The target is a bacterial protein of the RidA family, and the binder is a nanobody (VHH).

Target sequence: MFKPISTNQAPAAIGPYSQAVDLGNMLFISGQIPLDPNTMEFVSEDIEAQTHQVMKNVGAILKEAGLDYQHLAKASIFLDSMDDFSKVNDIYASYLSEPYPARAAVEVSRLPKGAKVEIEAIAVKN

Starting nanobody: QVQLVESGGGLVQPGRSLRLSCAASGYTLSSSILAWYRQAPGKQRELVASIVKNGIIFYADSVKGRFTISRDNGKNTVYLQMNSLKPEDTAVYYCNVPVEDYWGQGTQVTVSS

This is the structural model for those sequences.
């Protein structure tokens, strides 16, 4: 029914999930945290660096599926602190072009491994 | 063919300045987001500075107030002005175009007495 997507240019899936699953016309992308795909460690404690890395991880998964950021239809942004929203938003928007994907941004109690930002996304091919 | 070529690295004493340049060919930098990264021996590559949409600039906390990222669209070049250099700034510095994930080959900066 669906095809798993896997690339070594994004953090490896180390649990019961795929980096993304391809449903034909839609791609569901697992939530990305700011891990360096080579070291599997956080790139920095700085929210700006974490957001760049999350977007790069999303981009690598899109590329493996033959897509790019313009194919994003929905993004969910999870934040450790809403105080970081404007910085995250400025960097996130810099990877995108109009029309922008649908979006939610929320503050959560904790993120995996103590990340400050996580983004999950859905892309549409046509 | 896209190439990013860094230059301007070298050996300098603490407290001195260097200006790094990154010239692009096969790619126009004028409206792209741009970044400088660095990698010290035995450490992972870390973001130093980025220019994002609308000219908004971010710096790593460790370099704020000392480093300045800028762009010269006429020369298709991005710069990193590094002032008040410290031994902990010793690293290979890489220019990056984040959206396309293009990287230069890097330029060595060594800060040592």
């Amino acid at each position: 029914m669906f095809k798993p997507i896997s690339t070594n240019q994004a953090p490896a899936a180390i649990g019961p999930y795929s980096q993304a699953v391809d449903l034909g016309n839609m791609l569901f992308i697992s939530g990305q945290i700011p891990l360096d795909p080579n070291t599997m460690e956080f790139v920095s404690e700085d929210i700006e660096a974490q957001t760049h890395q999350v977007m790069k991880n999303v981009g690598a998964i899109l590329k493996e599926a033959g897509l790019d950021y313009q194919h994003l239809a929905k993004a969910s942004i999870f934040l450790d602190s809403m105080d970081d929203f404007s910085k995250v938003n400025d960097i996130y928007a810099s990877y995108l072009s109009e029309p922008y994907p649908a979006r939610a941004a929320v503050e959560v109690s904790r993120l995996p491994k103590g990340a400050k930002v996580e983004i999950e996304a859905i892309a549409v091919k046509n | 063919q896209v190439q990013l070529v860094e230059s301007g690295g070298g050996l300098v004493q603490p407290g001195r300045s260097l200006r790094l340049s990154c010239a692009a060919s096969g790619y126009t930098l004028s409206s792209s987001i741009l970044a400088w990264y660095r990698q010290a021996p035995g450490k992972q590559r870390e973001l130093v500075a980025s220019i994002v949409k609308n000219g908004i600039i971010f710096y790593a906390d460790s370099v704020k107030g000392r480093f300045t990222i800028s762009r010269d669209n006429g020369k298709n070049t991005v710069y990193l002005q590094m002032n008040s250099l410290k031994p902990e700034d010793t690293a290979v510095y890489y220019c990056n175009v984040p959206v396309e994930d293009y990287w230069g080959q890097g330029t060595q900066v060594t800060v040592s007495s």

The site is mostly helical, taking in target E48, A49, H52, K56, Y69 and the stretch from D90 to Y95, with loop residues such as T39, D46 and L96 alongside. Numbering is sequential along each chain, with no antibody scheme. All structures and outcomes here are computed predictions, and real binding may differ. Each design makes one or more swaps in the template, meaning the best binder so far.

## Design 1: I33→P

In the model, I33→P makes the binder stickier toward the target. In CDR1, isoleucine lies against target S94 and Y95, while proline keeps only S94. Elsewhere, binder L47 reaches target E48, binder P98 meets target H52, and binder K53 hydrogen-bonds to target Y100. Proline's rigid backbone may help seat the surrounding residues. This becomes the template.

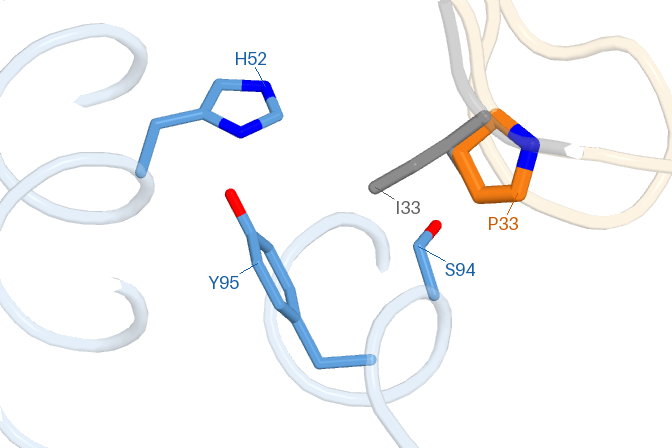
I33→P near target H52, S94 and Y95, with the old side chain gray, the new one orange and target residues blue. In every panel, a dashed line is a polar contact in that particular model; the text goes by what most predictions agree on, which may be fewer bonds.

## Design 2: K53→Y

Per the model, binding after K53→Y moves downward. This CDR2 lysine hydrogen-bonds to target Y100 and the backbone of target A93 and L96. Tyrosine keeps the backbone bond to target S94 and adds contact with D90, but loses those other bonds. A flexible amine probably suits the backbone oxygens at this helix end better than a ring does. Lysine stays.

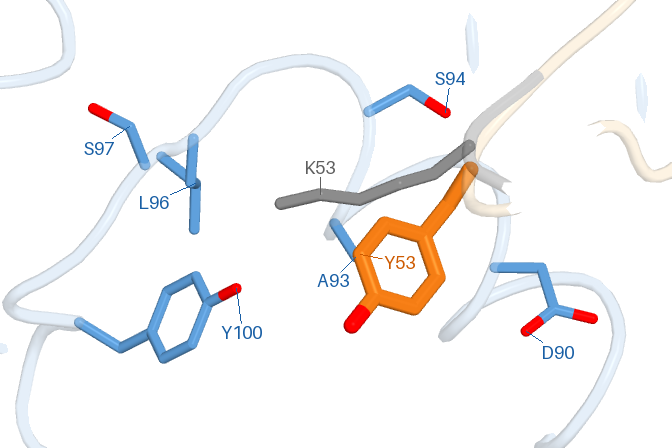
K53→Y with target D90, A93, S94, L96, S97 and Y100.

## Design 3: P98→G

With P98→G, predicted binding improves. The CDR3 proline rests against target H52 and Y95, whereas glycine only grazes target K56, Y69 and Y95. Binder P33 picks up target Y95, and binder Y37 loses its hydrogen bond to target K56. The contacts hardly explain the gain, so perhaps the loop benefits from shedding proline's backbone constraint. G98 joins the template.

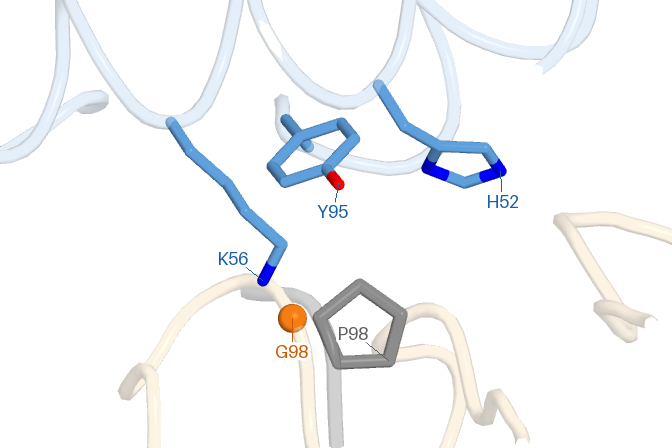
P98→G beside target H52, K56 and Y95.

## Design 4: V99→T

The V99→T variant is predicted to bind less avidly than the template. This CDR3 valine touches both target Y69 and Y95, but threonine holds only Y95. The two side chains are similar in shape, so the likely cost is putting a hydroxyl where the aromatic rings favor a methyl. Valine stays.

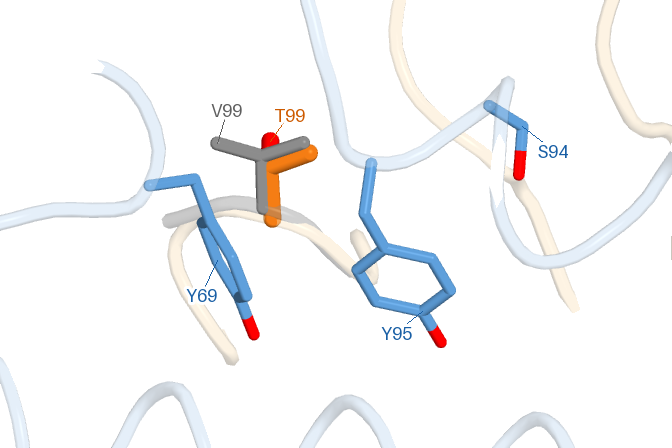
V99→T among target Y69, S94 and Y95.

## Design 5: V52→L + I56→K

V52→L + I56→K renders the binder stickier in the prediction. Both swaps are in CDR2. Leucine keeps valine's contacts with target I91 and S94 and extends to D90. The new lysine lies against target D90 as isoleucine did, and adds a salt bridge. Meanwhile, binder F58 trades target K87 and I91 for D46. Longer reach and charge pairing are both plausible benefits, but the credit can't be divided. Both carry forward.

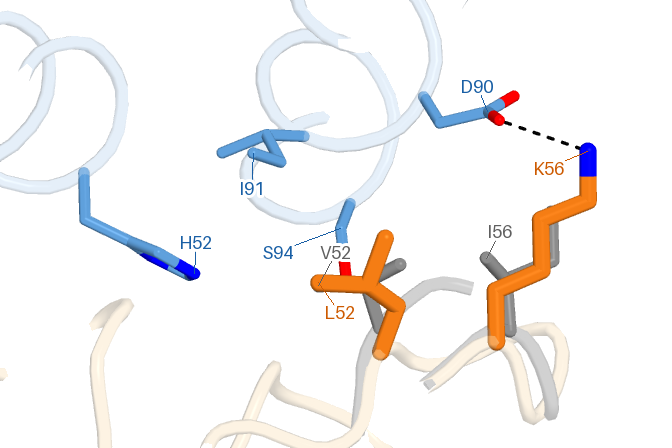
V52→L + I56→K with target H52, D90, I91 and S94.

## Design 6: G98→L

Modelled binding after G98→L moves neither up nor down. Leucine makes real contact with target H52 and Y95, where glycine offers very little. However, binder P33 loses target Y95, and binder S50 no longer nestles against target H52. Since a bulky residue fits, the earlier gain probably comes from removing proline rather than making room. The template keeps glycine.

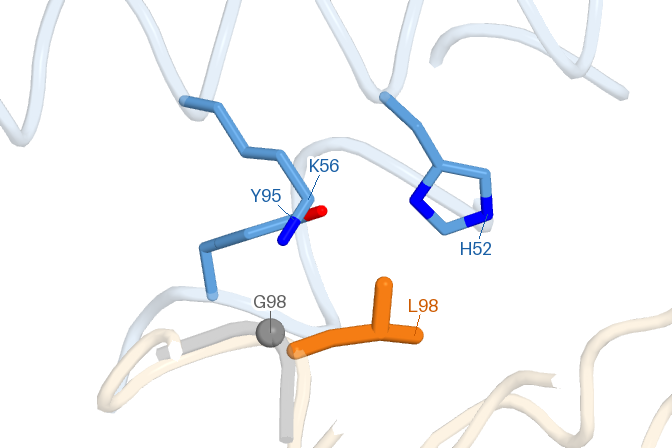
G98→L next to target H52, K56 and Y95.

## Design 7: N54→S

With N54→S, predicted binding holds steady. The CDR2 asparagine merely brushes target D90, and the shorter serine has no lasting contact. This peripheral position seems to contribute little, and the template is unchanged.

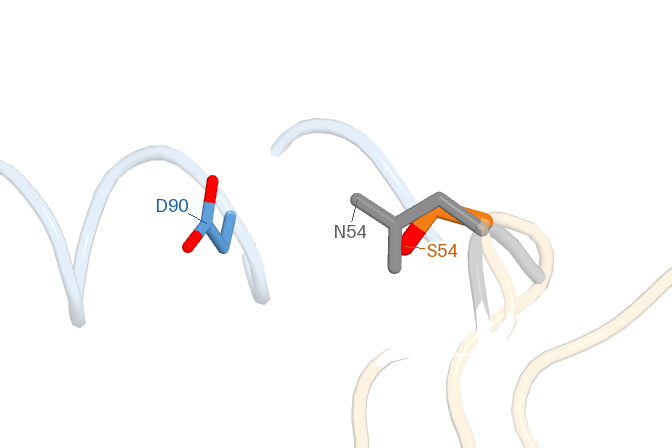
N54→S near target D90.

## Design 8: N54→S + F58→H

The N54→S + F58→H variant is expected to bind about as well as the template. Serine again sits clear of the target. At CDR2 position 58, phenylalanine leans on target D46 and E48, while histidine hydrogen-bonds to both and stays against E48. Since N54→S is neutral alone, histidine looks like an even trade of nonpolar surface for polar bonds. Neither swap is kept.

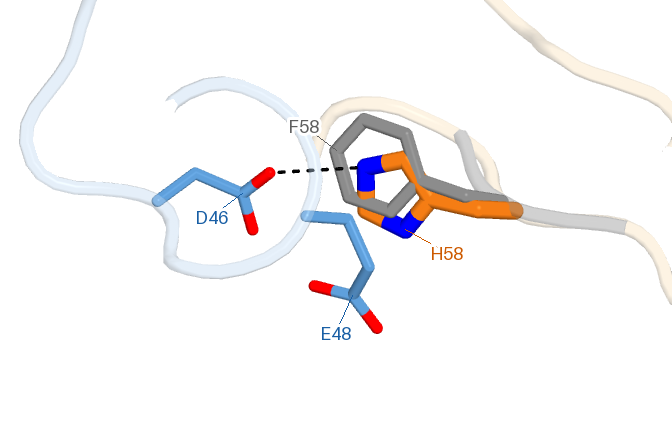
F58→H facing target D46 and E48.

## Design 9: P33→I + L52→I

In the model, P33→I + L52→I leaves the binder no more or less sticky. The restored I33 touches target S94 and Y95, just as proline now does. I52 holds target D90 and I91 but lets go of S94. Either proline matters less in this background or the swaps offset each other. The template stands.

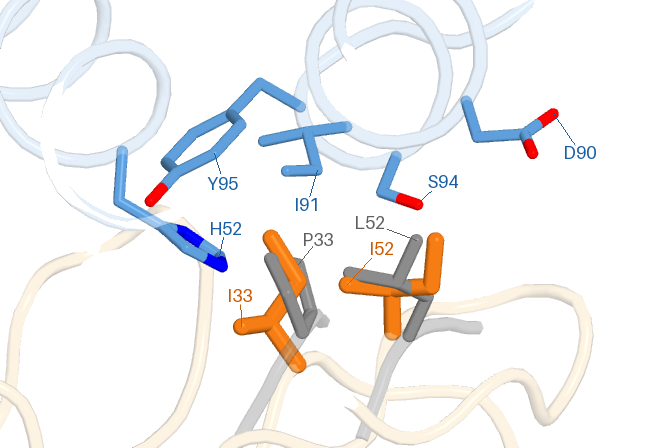
P33→I + L52→I with target H52, D90, I91, S94 and Y95.

## Design 10: L52→A + F58→L

Per the model, binding after L52→A + F58→L drops sharply. Alanine gives up target D90 and I91 and only skims S94. L58 keeps target E48 and trades D46 for I91, while binder K53 loses its backbone bond to target S94. Stripping contact from the helix is a likely cause, though neither swap is tested alone. Both are dropped.

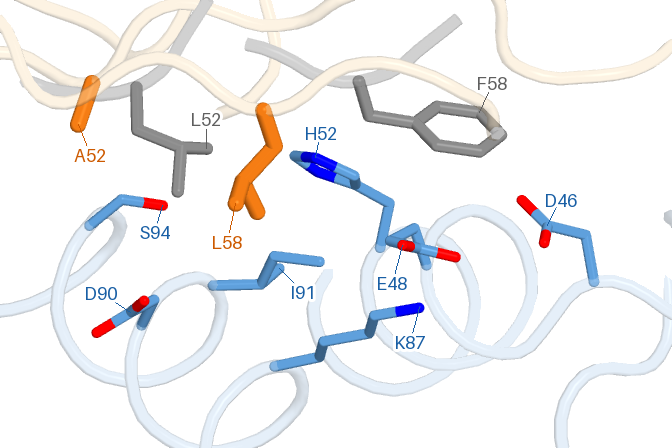
L52→A + F58→L with target D46, E48, H52, K87, D90, I91 and S94.

## Design 11: I57→A

With I57→A, computed binding is essentially unchanged. Neither side chain at this CDR2 position makes sustained contact with the target, which probably explains the tolerance. Its neighbors adjust, with binder F58 moving from target D46 to I91, to no net effect. Isoleucine stays.

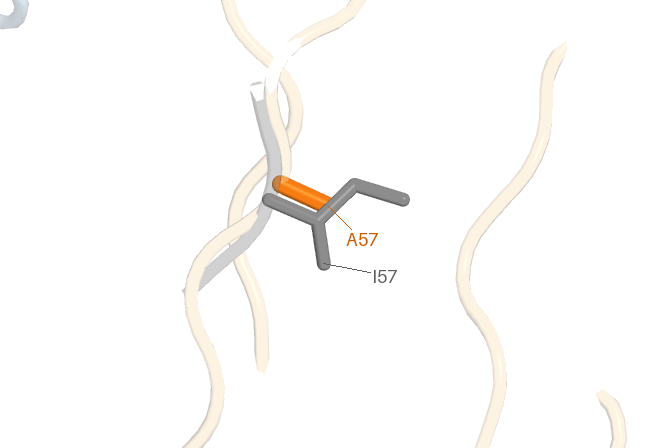
I57→A, with no target residue close enough to be drawn.

## Design 12: S50→G + L52→W

The S50→G + L52→W variant is predicted to bind far less avidly than the template. Glycine removes the CDR2 serine's hydrogen bond and close fit to target H52. Tryptophan keeps target I91 but leaves D90 and S94 for E48, A49 and H52. The whole binder shifts, pulling its P33 off target S94 and Y95. The lost bond, the oversized ring or both could be responsible. Neither carries forward.

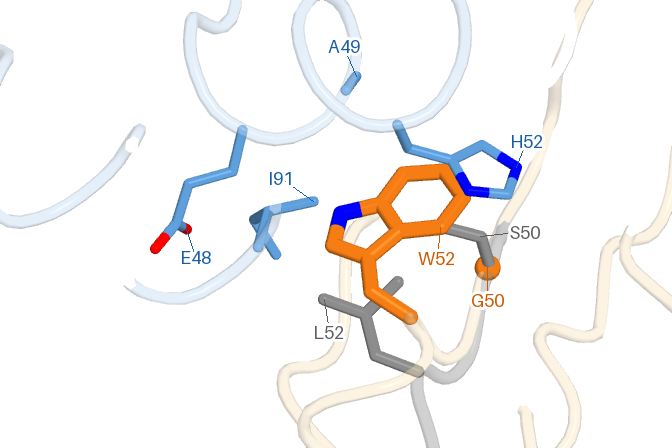
S50→G + L52→W with target E48, A49, H52 and I91, the old binder laid onto the new pose.

## Design 13: D101→E

D101→E makes the binder neither more nor less sticky in the prediction. Both CDR3 acids form a salt bridge with target K56, and the longer glutamate also lies along that lysine. Charge appears to matter more than length here. The template keeps aspartate.

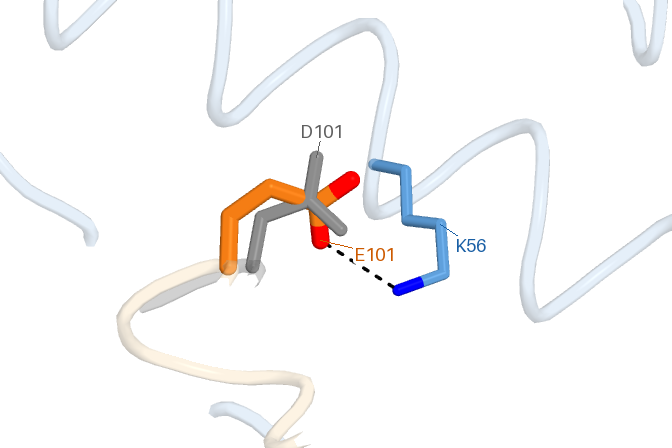
D101→E opposite target K56.

## Design 14: F58→W

Modelled binding after F58→W stays level. Tryptophan retains phenylalanine's contacts with target D46 and E48, adds A49, and hydrogen-bonds to D46. There seems to be room for a larger ring, but the extra contacts bring no clear return. Phenylalanine stays.

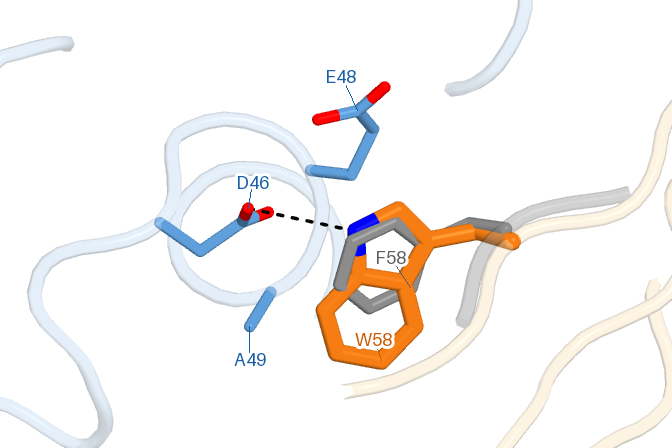
F58→W against target D46, E48 and A49.

## Design 15: F58→Y + G98→N

With F58→Y + G98→N, predicted binding weakens greatly. Tyrosine stays against target E48 and now meets D46 through a hydrogen bond. Asparagine touches target Y95 and makes a backbone hydrogen bond to target K56. Binder P33 loses target Y95 and binder S50 loosens against target H52, but the neutral G98→L shares those losses, so the contacts don't explain the drop. Other rings are tolerated at 58, which casts some unconfirmed suspicion on asparagine. Both swaps are dropped.

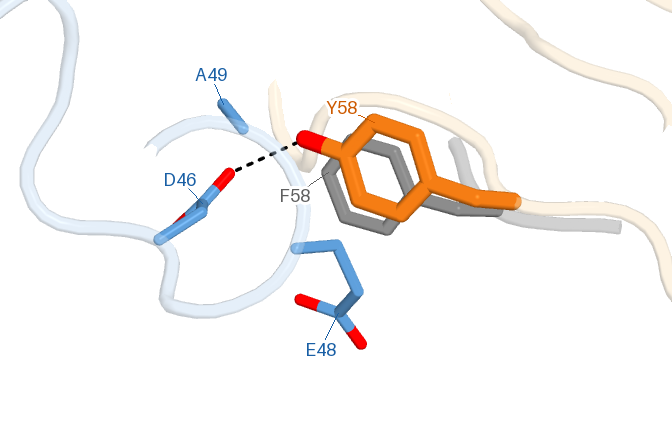
F58→Y beside target D46, E48 and A49.

## Design 16: L52→F + V99→M

The L52→F + V99→M variant is expected to bind much less avidly than the template. Phenylalanine still touches target D90, I91 and S94, and methionine still touches target Y69 and Y95. Nearby, though, binder S50 loosens against target H52, binder K53 loses its backbone bond to target S94, and binder F58 leaves target D46. Extra bulk at either position may be pushing neighbors out of place. Neither swap is kept.

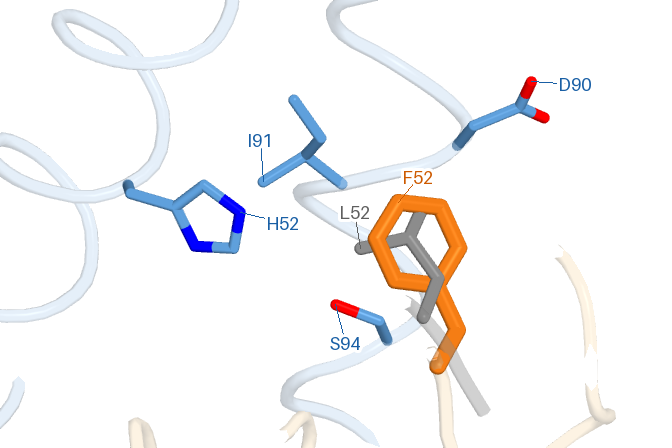
L52→F with target H52, D90, I91 and S94.

## What the target wants

The best overall is design 5, carrying I33→P + V52→L + I56→K + P98→G. It is predicted to bind far better than the starting nanobody, and the model is confident in its interface.

Final sequence: QVQLVESGGGLVQPGRSLRLSCAASGYTLSSSPLAWYRQAPGKQRELVASILKNGKIFYADSVKGRFTISRDNGKNTVYLQMNSLKPEDTAVYYCNVGVEDYWGQGTQVTVSS

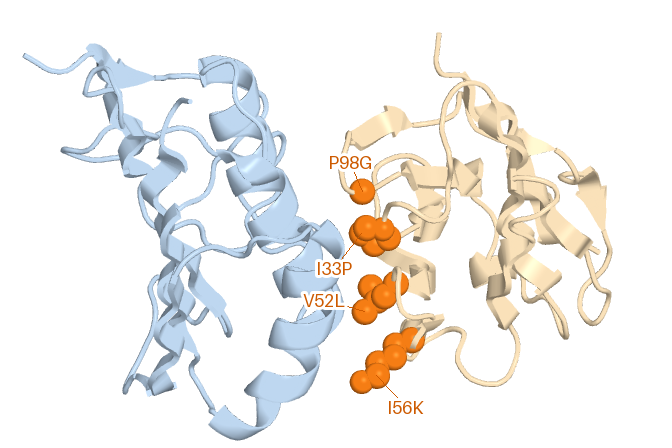
The final complex, with the target pale blue, the binder pale orange and side chains that differ from the start as orange spheres.

The predictions favor a snug, largely nonpolar fit along the target helix from D90 to Y95. That means a medium aliphatic residue such as leucine at binder 52 against target I91, proline or perhaps isoleucine at binder 33 against target S94 and Y95, and valine at binder 99 against target Y69 and Y95.

Around that patch, the favored design matches polar partners. Binder K53 bonds to the target backbone at L96, binder K56 pairs with target D90, and either acid at binder 101 pairs with target K56. Binder S50 hydrogen-bonds to target H52, while framework Q44 bonds to target D36 and T39, though neither is tested alone. Binder 58 accepts phenylalanine, histidine or tryptophan, binder 98 takes glycine or leucine, and binder 54 and 57 tolerate smaller residues.

The predictions argue against tyrosine at binder 53, threonine at 99 and proline at 98. Alanine or an aromatic at binder 52 also looks risky, as does F58→Y + G98→N, although that evidence comes entirely from paired swaps.